The target is an N-acetyltransferase domain-containing protein from Lacipirellulaceae.

Target sequence: MSLTIVTIPLASITQAQAAQIGALLARVWVKPEKDAQFRARQLLDAGRGGDPRALLPPQSCVVYDGDQVVGHAMTEQRTIATAAGKLDVLALSKVCTDPDRRGMGIGPMVVHAAFAPVDSGVLAFSLFQTTCAVRPFYERLGARLVEQPITNSLATDPGACPFWDEVVMRYPWGGDWPAGPIDLLGPGY

Starting binder sequence: MRIIDLIVEIRRYSPNLWLVYVYRGDGRLLIIIDFFGDYSEDEVERRARRLIRRLYPYPFRIRIRRR

Co-folded model of the target and the binder:
Amino acid sequence: MSLTIVTIPLASITQAQAAQIGALLARVWVKPEKDAQFRARQLLDAGRGGDPRALLPPQSCVVYDGDQVVGHAMTEQRTIATAAGKLDVLALSKVCTDPDRRGMGIGPMVVHAAFAPVDSGVLAFSLFQTTCAVRPFYERLGARLVEQPITNSLATDPGACPFWDEVVMRYPWGGDWPAGPIDLLGPGY
Amino acid sequence: MRIIDLIVEIRRYSPNLWLVYVYRGDGRLLIIIDFFGDYSEDEVERRARRLIRRLYPYPFRIRIRRR
Repeated sequence: MSLTIVTIPLASITQAQAAQIGALLARVWVKPEKDAQFRARQLLDAGRGGDPRALLPPQSCVVYDGDQVVGHAMTEQRTIATAAGKLDVLALSKVCTDPDRRGMGIGPMVVHAAFAPVDSGVLAFSLFQTTCAVRPFYERLGARLVEQPITNSLATDPGACPFWDEVVMRYPWGGDWPAGPIDLLGPGY
Repeated sequence: MRIIDLIVEIRRYSPNLWLVYVYRGDGRLLIIIDFFGDYSEDEVERRARRLIRRLYPYPFRIRIRRR
């Protein structure tokens, strides 16, 4: 068994790569309207729609076991508004592992790769959502709970939180994270 | 049929981490491959070549770039 981590800029993703990732995503999150083909199309579309001025273009971090995709995380740049001004963050999403390969360290591998632009200083922070059950996993990797109010001024209901999972977190634990309310300036991820 | 050049750059970032950058001949980054482990450069190159062949089904020629 040989696990390999690959980072794929979505601007360079192939149909075959998107299909493999889409199949994993559809197995992990079973929704009739978001099947494997839909998930693959989302990745291909994200590759065409990226902001060329972004410091972090959209990327998929992928763990391969031979030819099989067994882990995934997506990263992209988002700009949020804070009391201290606008802040560019690494938006982490679509983090999953093959359900048949739990306990093999795939999650830490793929998330470590996903946080590399933060560790190297391309962006100061990552901001993302997760569940209460998964929160301790991210805390062991150096992420911290965000308890500040988060809204989306561009939404139909601008006072509602645009995230839908139970908790919001940031990475890394330390640093000068701004206090006060956060305007996500767009939908959750 | 044209044979596409893939430019491959192998870097060791720590005792247990190698990074392999795969570029198309026009400079476009296609993938970055992480190899965790105490591999020799020759082992990293062989593993990278095998993976790249699986990921890109078209004819290509790999050229190793050393800075």

All structures and outcomes described here are model predictions, untested by experiment.

Round 1 combined L29K and F35R, in the binder's third strand, with L55V in its helix. Leu29 had rested against target Pro9 and hydrogen-bonded through its backbone to Ser12, Phe35 had grazed target Thr4, and Leu55 had contacted target Tyr64. Set against the starting design, the variant was predicted to bind far more weakly, and no reliable bound arrangement emerged. Replacing hydrophobic side chains with charged ones may have been costly, but no single substitution could be blamed. The starting design remained the baseline.

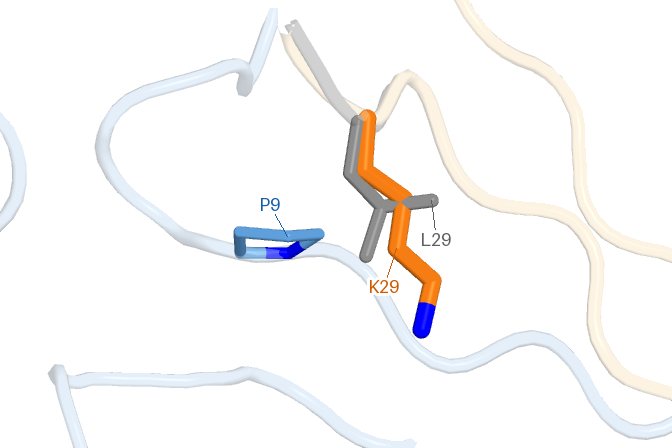
L29K near target Pro9, overlaid on the earlier design's pose, with the old side chain gray, the new one orange and target residues blue. The close-ups each come from a single predicted structure, whose polar contacts are dashed; the discussion ignores those that don't recur across predictions.

Round 2 paired I31M with L51M. In the binder's strand, Ile31 had touched target Val6 and Ile8, while Leu51 in the helix had touched Thr4. Predicted binding was stronger than the baseline's, and both substitutions were kept. Met31 retained only Val6, and Met51 stayed on Thr4. Binder Leu55 gained contact with Val6, while binder Tyr56 lost its hydrogen bond to Gln17. Flexible methionines may have let the helix settle better against the target's strand, though their contributions could not be separated.

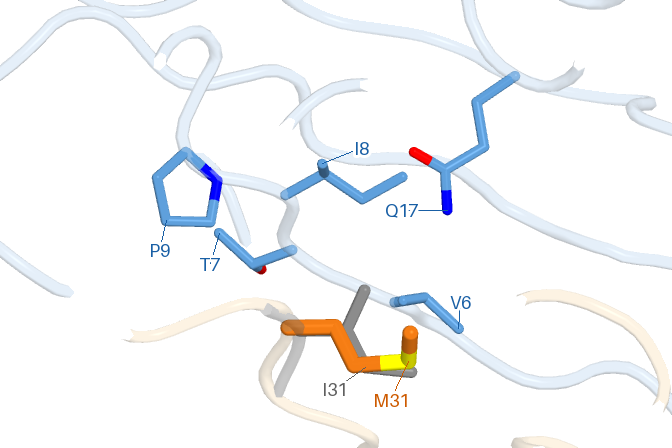
I31M with target Val6, Thr7, Ile8, Pro9 and Gln17.

Round 3 made D34T, at a strand position that lay against target Ile5 and shared a backbone hydrogen bond with it. Modelled binding improved, and Thr34 joined the baseline. Both interactions persisted, and binder Phe36 now reached target His112. Threonine is β-branched and favors strands more than aspartate does, so it probably steadied the pairing while removing a charge beside a hydrophobic residue.

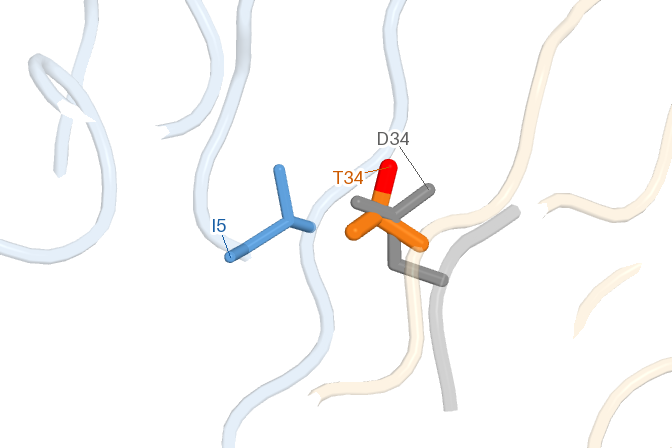
D34T beside target Ile5.

Round 4 tried L55Y, replacing a helix leucine that sat against target Val6 and Tyr64. Compared with the baseline, the variant's predicted binding was inferior, and it was dropped. Tyr55 kept those neighbors, added Thr4 and hydrogen-bonded to the backbone of Gly66. Binder Tyr13 also met target Ser120, and binder Arg54 formed a salt bridge with Asp67, but binder Ile33 lost Val6. The large ring may have disturbed the central packing at a cost that the added contacts did not repay.

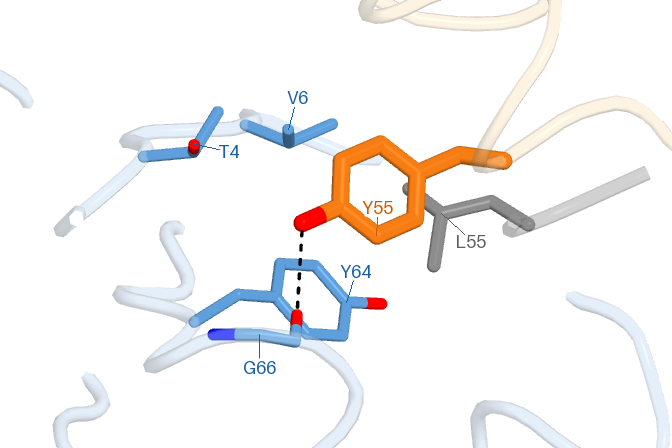
L55Y among target Thr4, Val6, Tyr64 and Gly66.

Round 5 turned to R54V in the helix, where the baseline's arginine leaned on Gly66 in a target loop. The variant was expected to bind more strongly and became the baseline. Val54 lay against target Asp67. Although arginine seems the natural partner for aspartate, its salt bridge was absent from the preceding baseline, and exposed ion pairs often contribute little. A compact side chain plausibly fitted this loop with less loss of freedom.

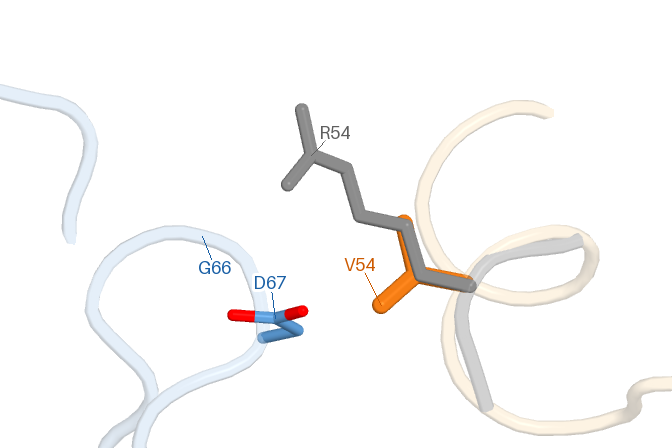
R54V next to target Gly66 and Asp67.

Round 6 introduced L30M, at a strand residue that only skimmed target Ile8, Pro9 and Ser12. Predicted binding held steady, so the baseline kept its leucine. Met30 made contact with Ser12, but exchanging similarly sized hydrophobic residues at this margin apparently mattered little.

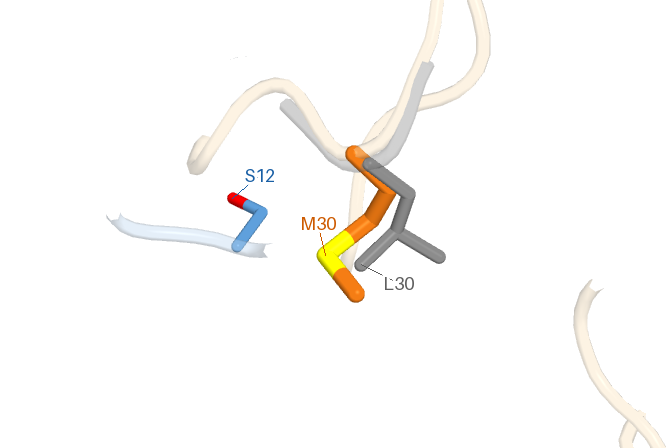
L30M near target Ser12.

Round 7 tested L29F. The binder's leucine had covered target Pro9, with its backbone bonded to Ser12. Against the baseline, computed binding came out weaker, and the substitution was discarded. Phe29 preserved both interactions, so the contacts did not explain the decline. Leucine's shape may simply have suited the site better than a rigid ring.

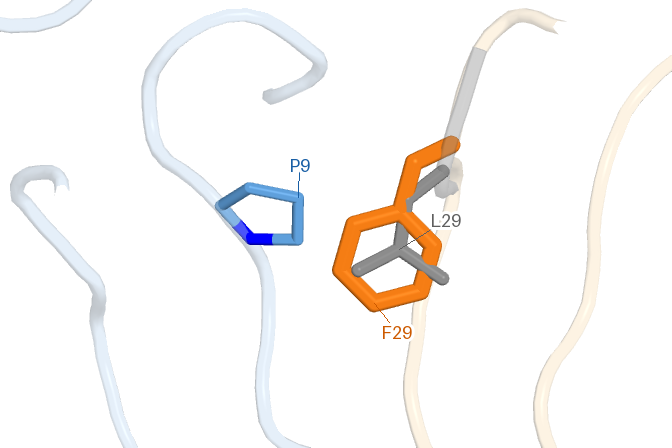
L29F beside target Pro9.

Round 8 brought together M31I and T34L in the binder's strand. Met31 had contacted target Val6, and Thr34 had paired with and rested against Ile5. Predicted binding fell far below that of the baseline, which was retained. The variant had no dependable docked structure. Because the starting design had accommodated Ile31, suspicion fell more on Leu34, which is bulkier than threonine and lacks its β-branch, but it was never tested alone.

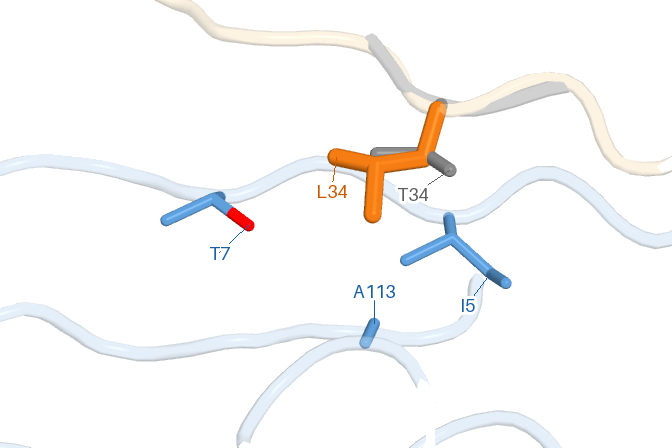
T34L overlaid on the earlier design's pose, with target Ile5, Thr7 and Ala113.

Round 9 made L55D, at the helix position touching target Val6 and Tyr64. Modelled binding deteriorated sharply, and Leu55 stayed. Asp55 contacted and hydrogen-bonded to target Gln17 and Tyr64, but gave up Val6. Those bonds probably could not compensate for lost hydrophobic contact and for stripping water from a carboxylate.

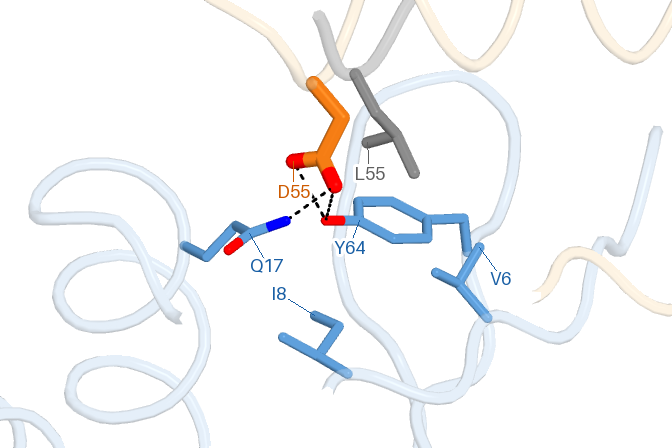
L55D among target Val6, Ile8, Gln17 and Tyr64.

Round 10 combined L29H, F36Y and M51K. Binder Leu29 had engaged target Pro9 and Ser12, and Phe36, further along the strand, had touched Ile5 and His112. Met51 by now spanned target Thr4, Val6 and Tyr64. Set beside the baseline, the variant was predicted to be far inferior, and none of it was kept. His29 maintained the leucine's contacts, Tyr36 stayed on Ile5 and hydrogen-bonded to His112, and binder Arg28 brushed up against Ser12. Lys51 kept Thr4 and bonded to the Gly66 backbone, but abandoned Val6 and Tyr64. That retreat from the hydrophobic patch was a plausible cause, though the other substitutions could have contributed.

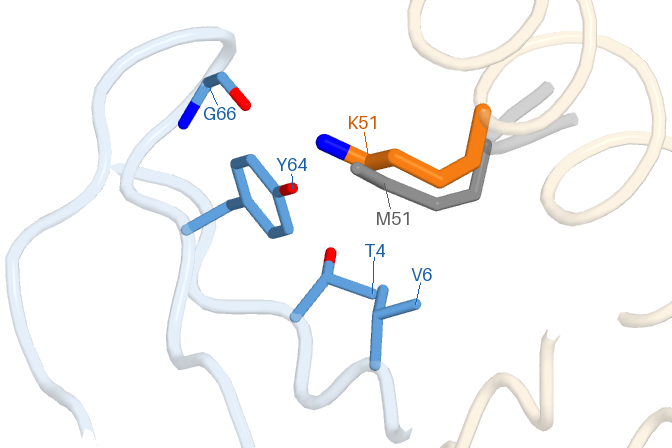
M51K with target Thr4, Val6, Tyr64 and Gly66.

Round 11 applied R28E, L30F and M51F. Binder Arg28 had hydrogen-bonded to the backbone of target Ala11, Leu30 had lightly touched Ile8, Pro9 and Ser12, and Met51 had covered Thr4, Val6 and Tyr64. Expected binding was much weaker, with no trustworthy placement on the target, and the baseline stood. Glutamate cannot donate a hydrogen bond as arginine does, and either new ring might have crowded the interface, but these possibilities remained entangled.

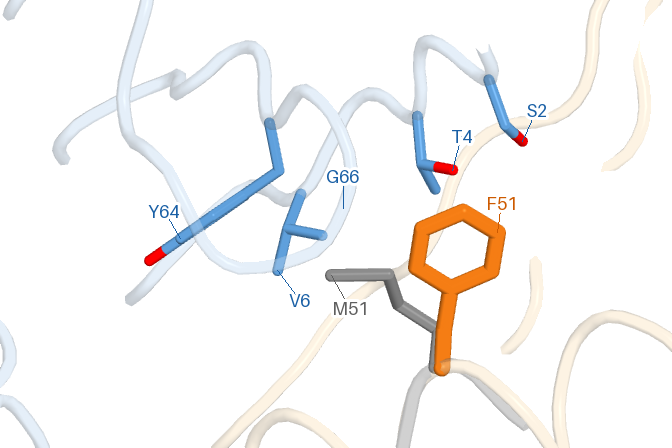
M51F overlaid on the earlier design's pose, with target Ser2, Thr4, Val6, Tyr64 and Gly66.

Round 12 paired R50K with L55V in the helix. Arg50 had made no lasting contact with the target, whereas Leu55 had met Val6 and Tyr64. Predicted binding improved, and both were carried forward. Lys50 remained uninvolved. Val55 kept the leucine's partners and added target Gln17, including a hydrogen bond from the binder's backbone, while binder Val54 gained Tyr64. The shorter side chain may have let the helix draw closer, although an indirect effect of Lys50 could not be excluded. Evidently the L55V shared with round 1 was not harmful in every setting.

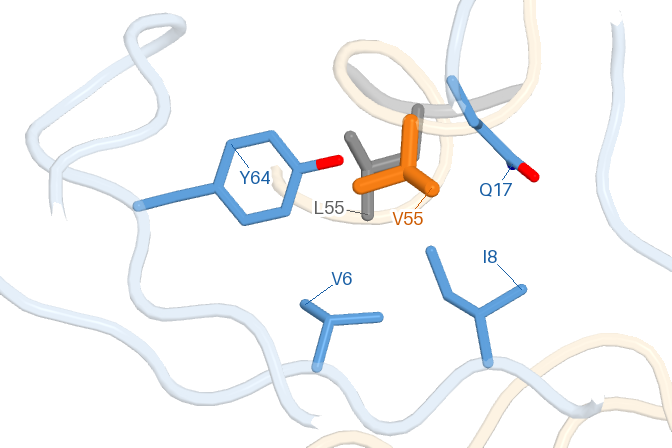
L55V with target Val6, Ile8, Gln17 and Tyr64.

Round 13 made F36V and V54G. Binder Phe36 had lain against target Ile5 and His112, and Val54 against Tyr64 and Asp67. Relative to the baseline, modelled binding was poorer, and the pair was rejected. Val36 made no persistent contact, and Gly54 only grazed Asp67. Binder Thr34 lost its packing against Ile5, and Val55 lost Val6 and its backbone bond to Gln17, although binder Pro57 picked up Thr14. Shrinking both side chains probably loosened the interface, and glycine may also have destabilized the helix.

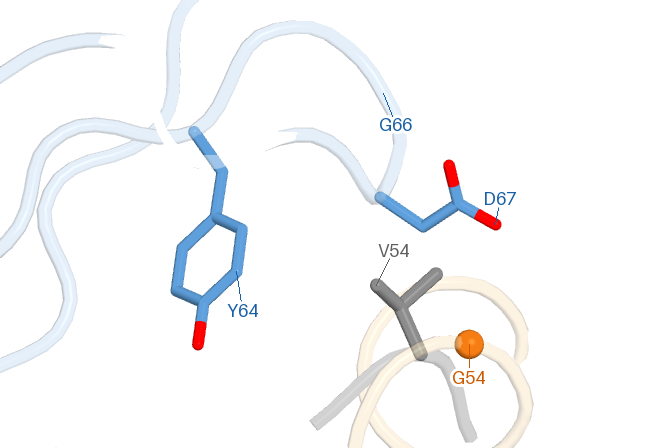
V54G near target Tyr64, Gly66 and Asp67.

Round 14 tried L30W, at the strand position in glancing contact with target Ile8, Pro9 and Ser12. Computed binding was far weaker than the baseline's, so Leu30 remained. Trp30 reached target Ser12 and Thr14, while binder Val55 again lost Val6 and its bond to Gln17. Since methionine had been tolerated here, bulk was the likely problem, with the indole perhaps wedging the helix away from the target.

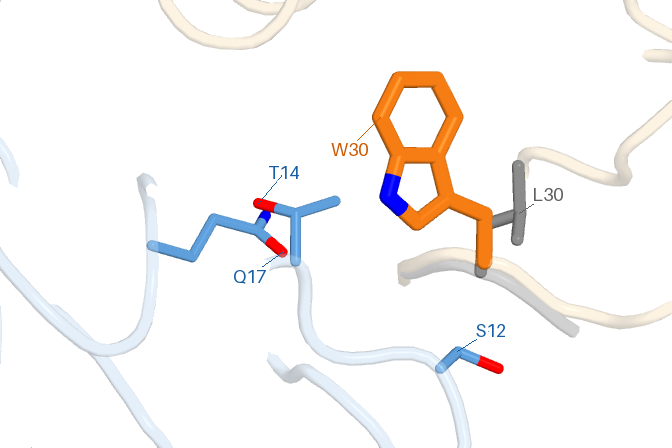
L30W with target Ser12, Thr14 and Gln17.

Round 15 introduced E9D in the binder's first strand, where the glutamate had no regular partner on the target. Predicted binding was essentially unchanged, and the substitution was not adopted. Asp9 likewise made no lasting contact, as was reasonable for a charge-preserving change outside the interface.

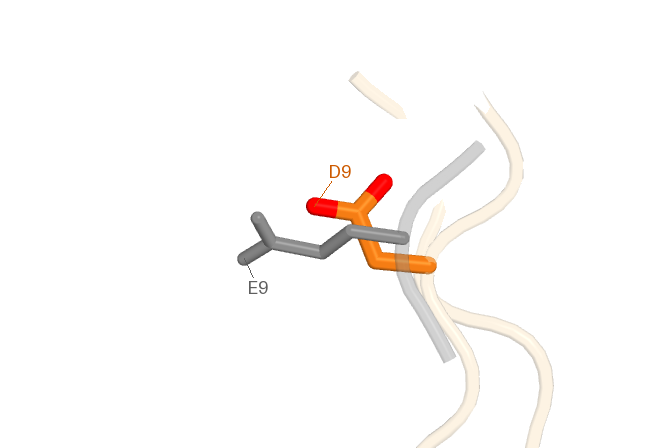
E9D, with no target residue close enough to be drawn.

Round 16 combined M31A, V55L and I62L. Binder Met31 had touched target Val6, Val55 had contacted Val6, Tyr64 and Gln17, and Ile62, in the fourth strand, had lacked any consistent target contact. The variant was predicted to bind better than the baseline and replaced it. Ala31 only skimmed the target from Val6 to Pro9, and Leu62 stayed out of the interface. Leu55 lay against Val6 and Tyr64 and preserved the backbone bond to Gln17. Trimming residue 31 may have made room for the larger leucine, but the gain could be assigned only to the combination.

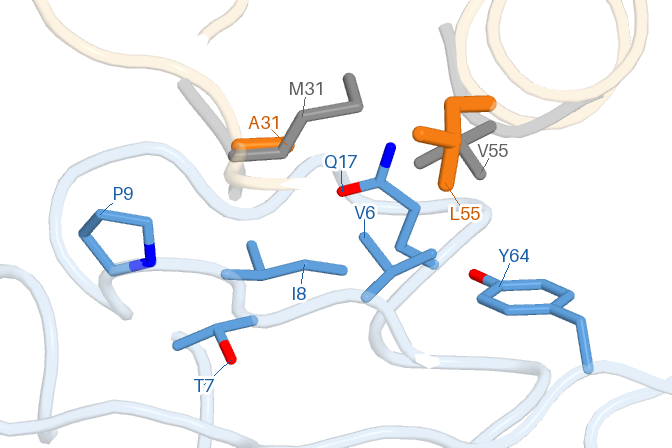
V55L and M31A with target Val6, Thr7, Ile8, Pro9, Gln17 and Tyr64.

That design was the best overall, with a confidently modelled interface and predicted binding far stronger than at the start. It carried I31A, D34T, R50K, L51M, R54V and I62L.

Final binder sequence: MRIIDLIVEIRRYSPNLWLVYVYRGDGRLLAIITFFGDYSEDEVERRARKMIRVLYPYPFRLRIRRR

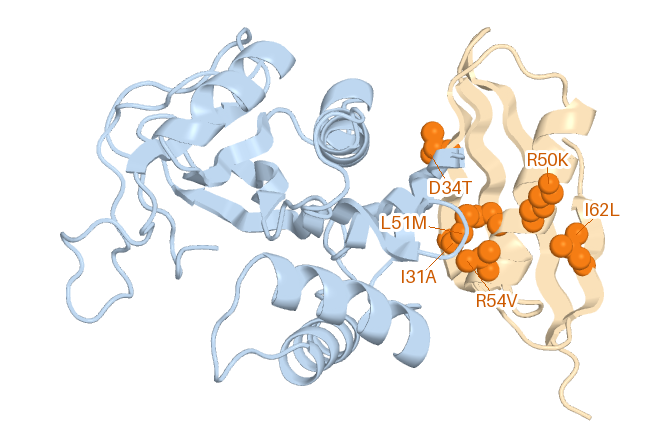
The final complex, with the target pale blue, the binder pale orange and side chains that differ from the start shown as orange spheres.

The predictions favored a binder that paired a strand with the target's own, through backbone hydrogen bonds from binder Ile32 to target Thr7 and from Thr34 to Ile5. Threonine was preferred over aspartate at position 34. The best design flanked this pairing with hydrophobic side chains: Leu29 on target Pro9, Ile33 on Val6, Phe35 on Thr4, and Phe36 on Ile5 and His112. Binder Arg28 and the Leu29 backbone supplied hydrogen bonds to the target loop at Ala11 and Ser12, while position 31 could be as small as alanine.

In the binder's helix, the predictions favored moderately sized nonpolar residues over target Thr4, Val6 and Tyr64. That meant methionine at 51, valine at 54, and leucine or valine at 55, whose backbone could bond to Gln17. They disfavored aspartate or tyrosine at 55, phenylalanine at 29 and tryptophan at 30. Lysine or phenylalanine at 51, leucine at 34, valine at 36 and glycine at 54 were also suspect, though seen only in combinations. New side-chain hydrogen bonds repeatedly failed to improve predicted binding when packing on target Val6 was lost.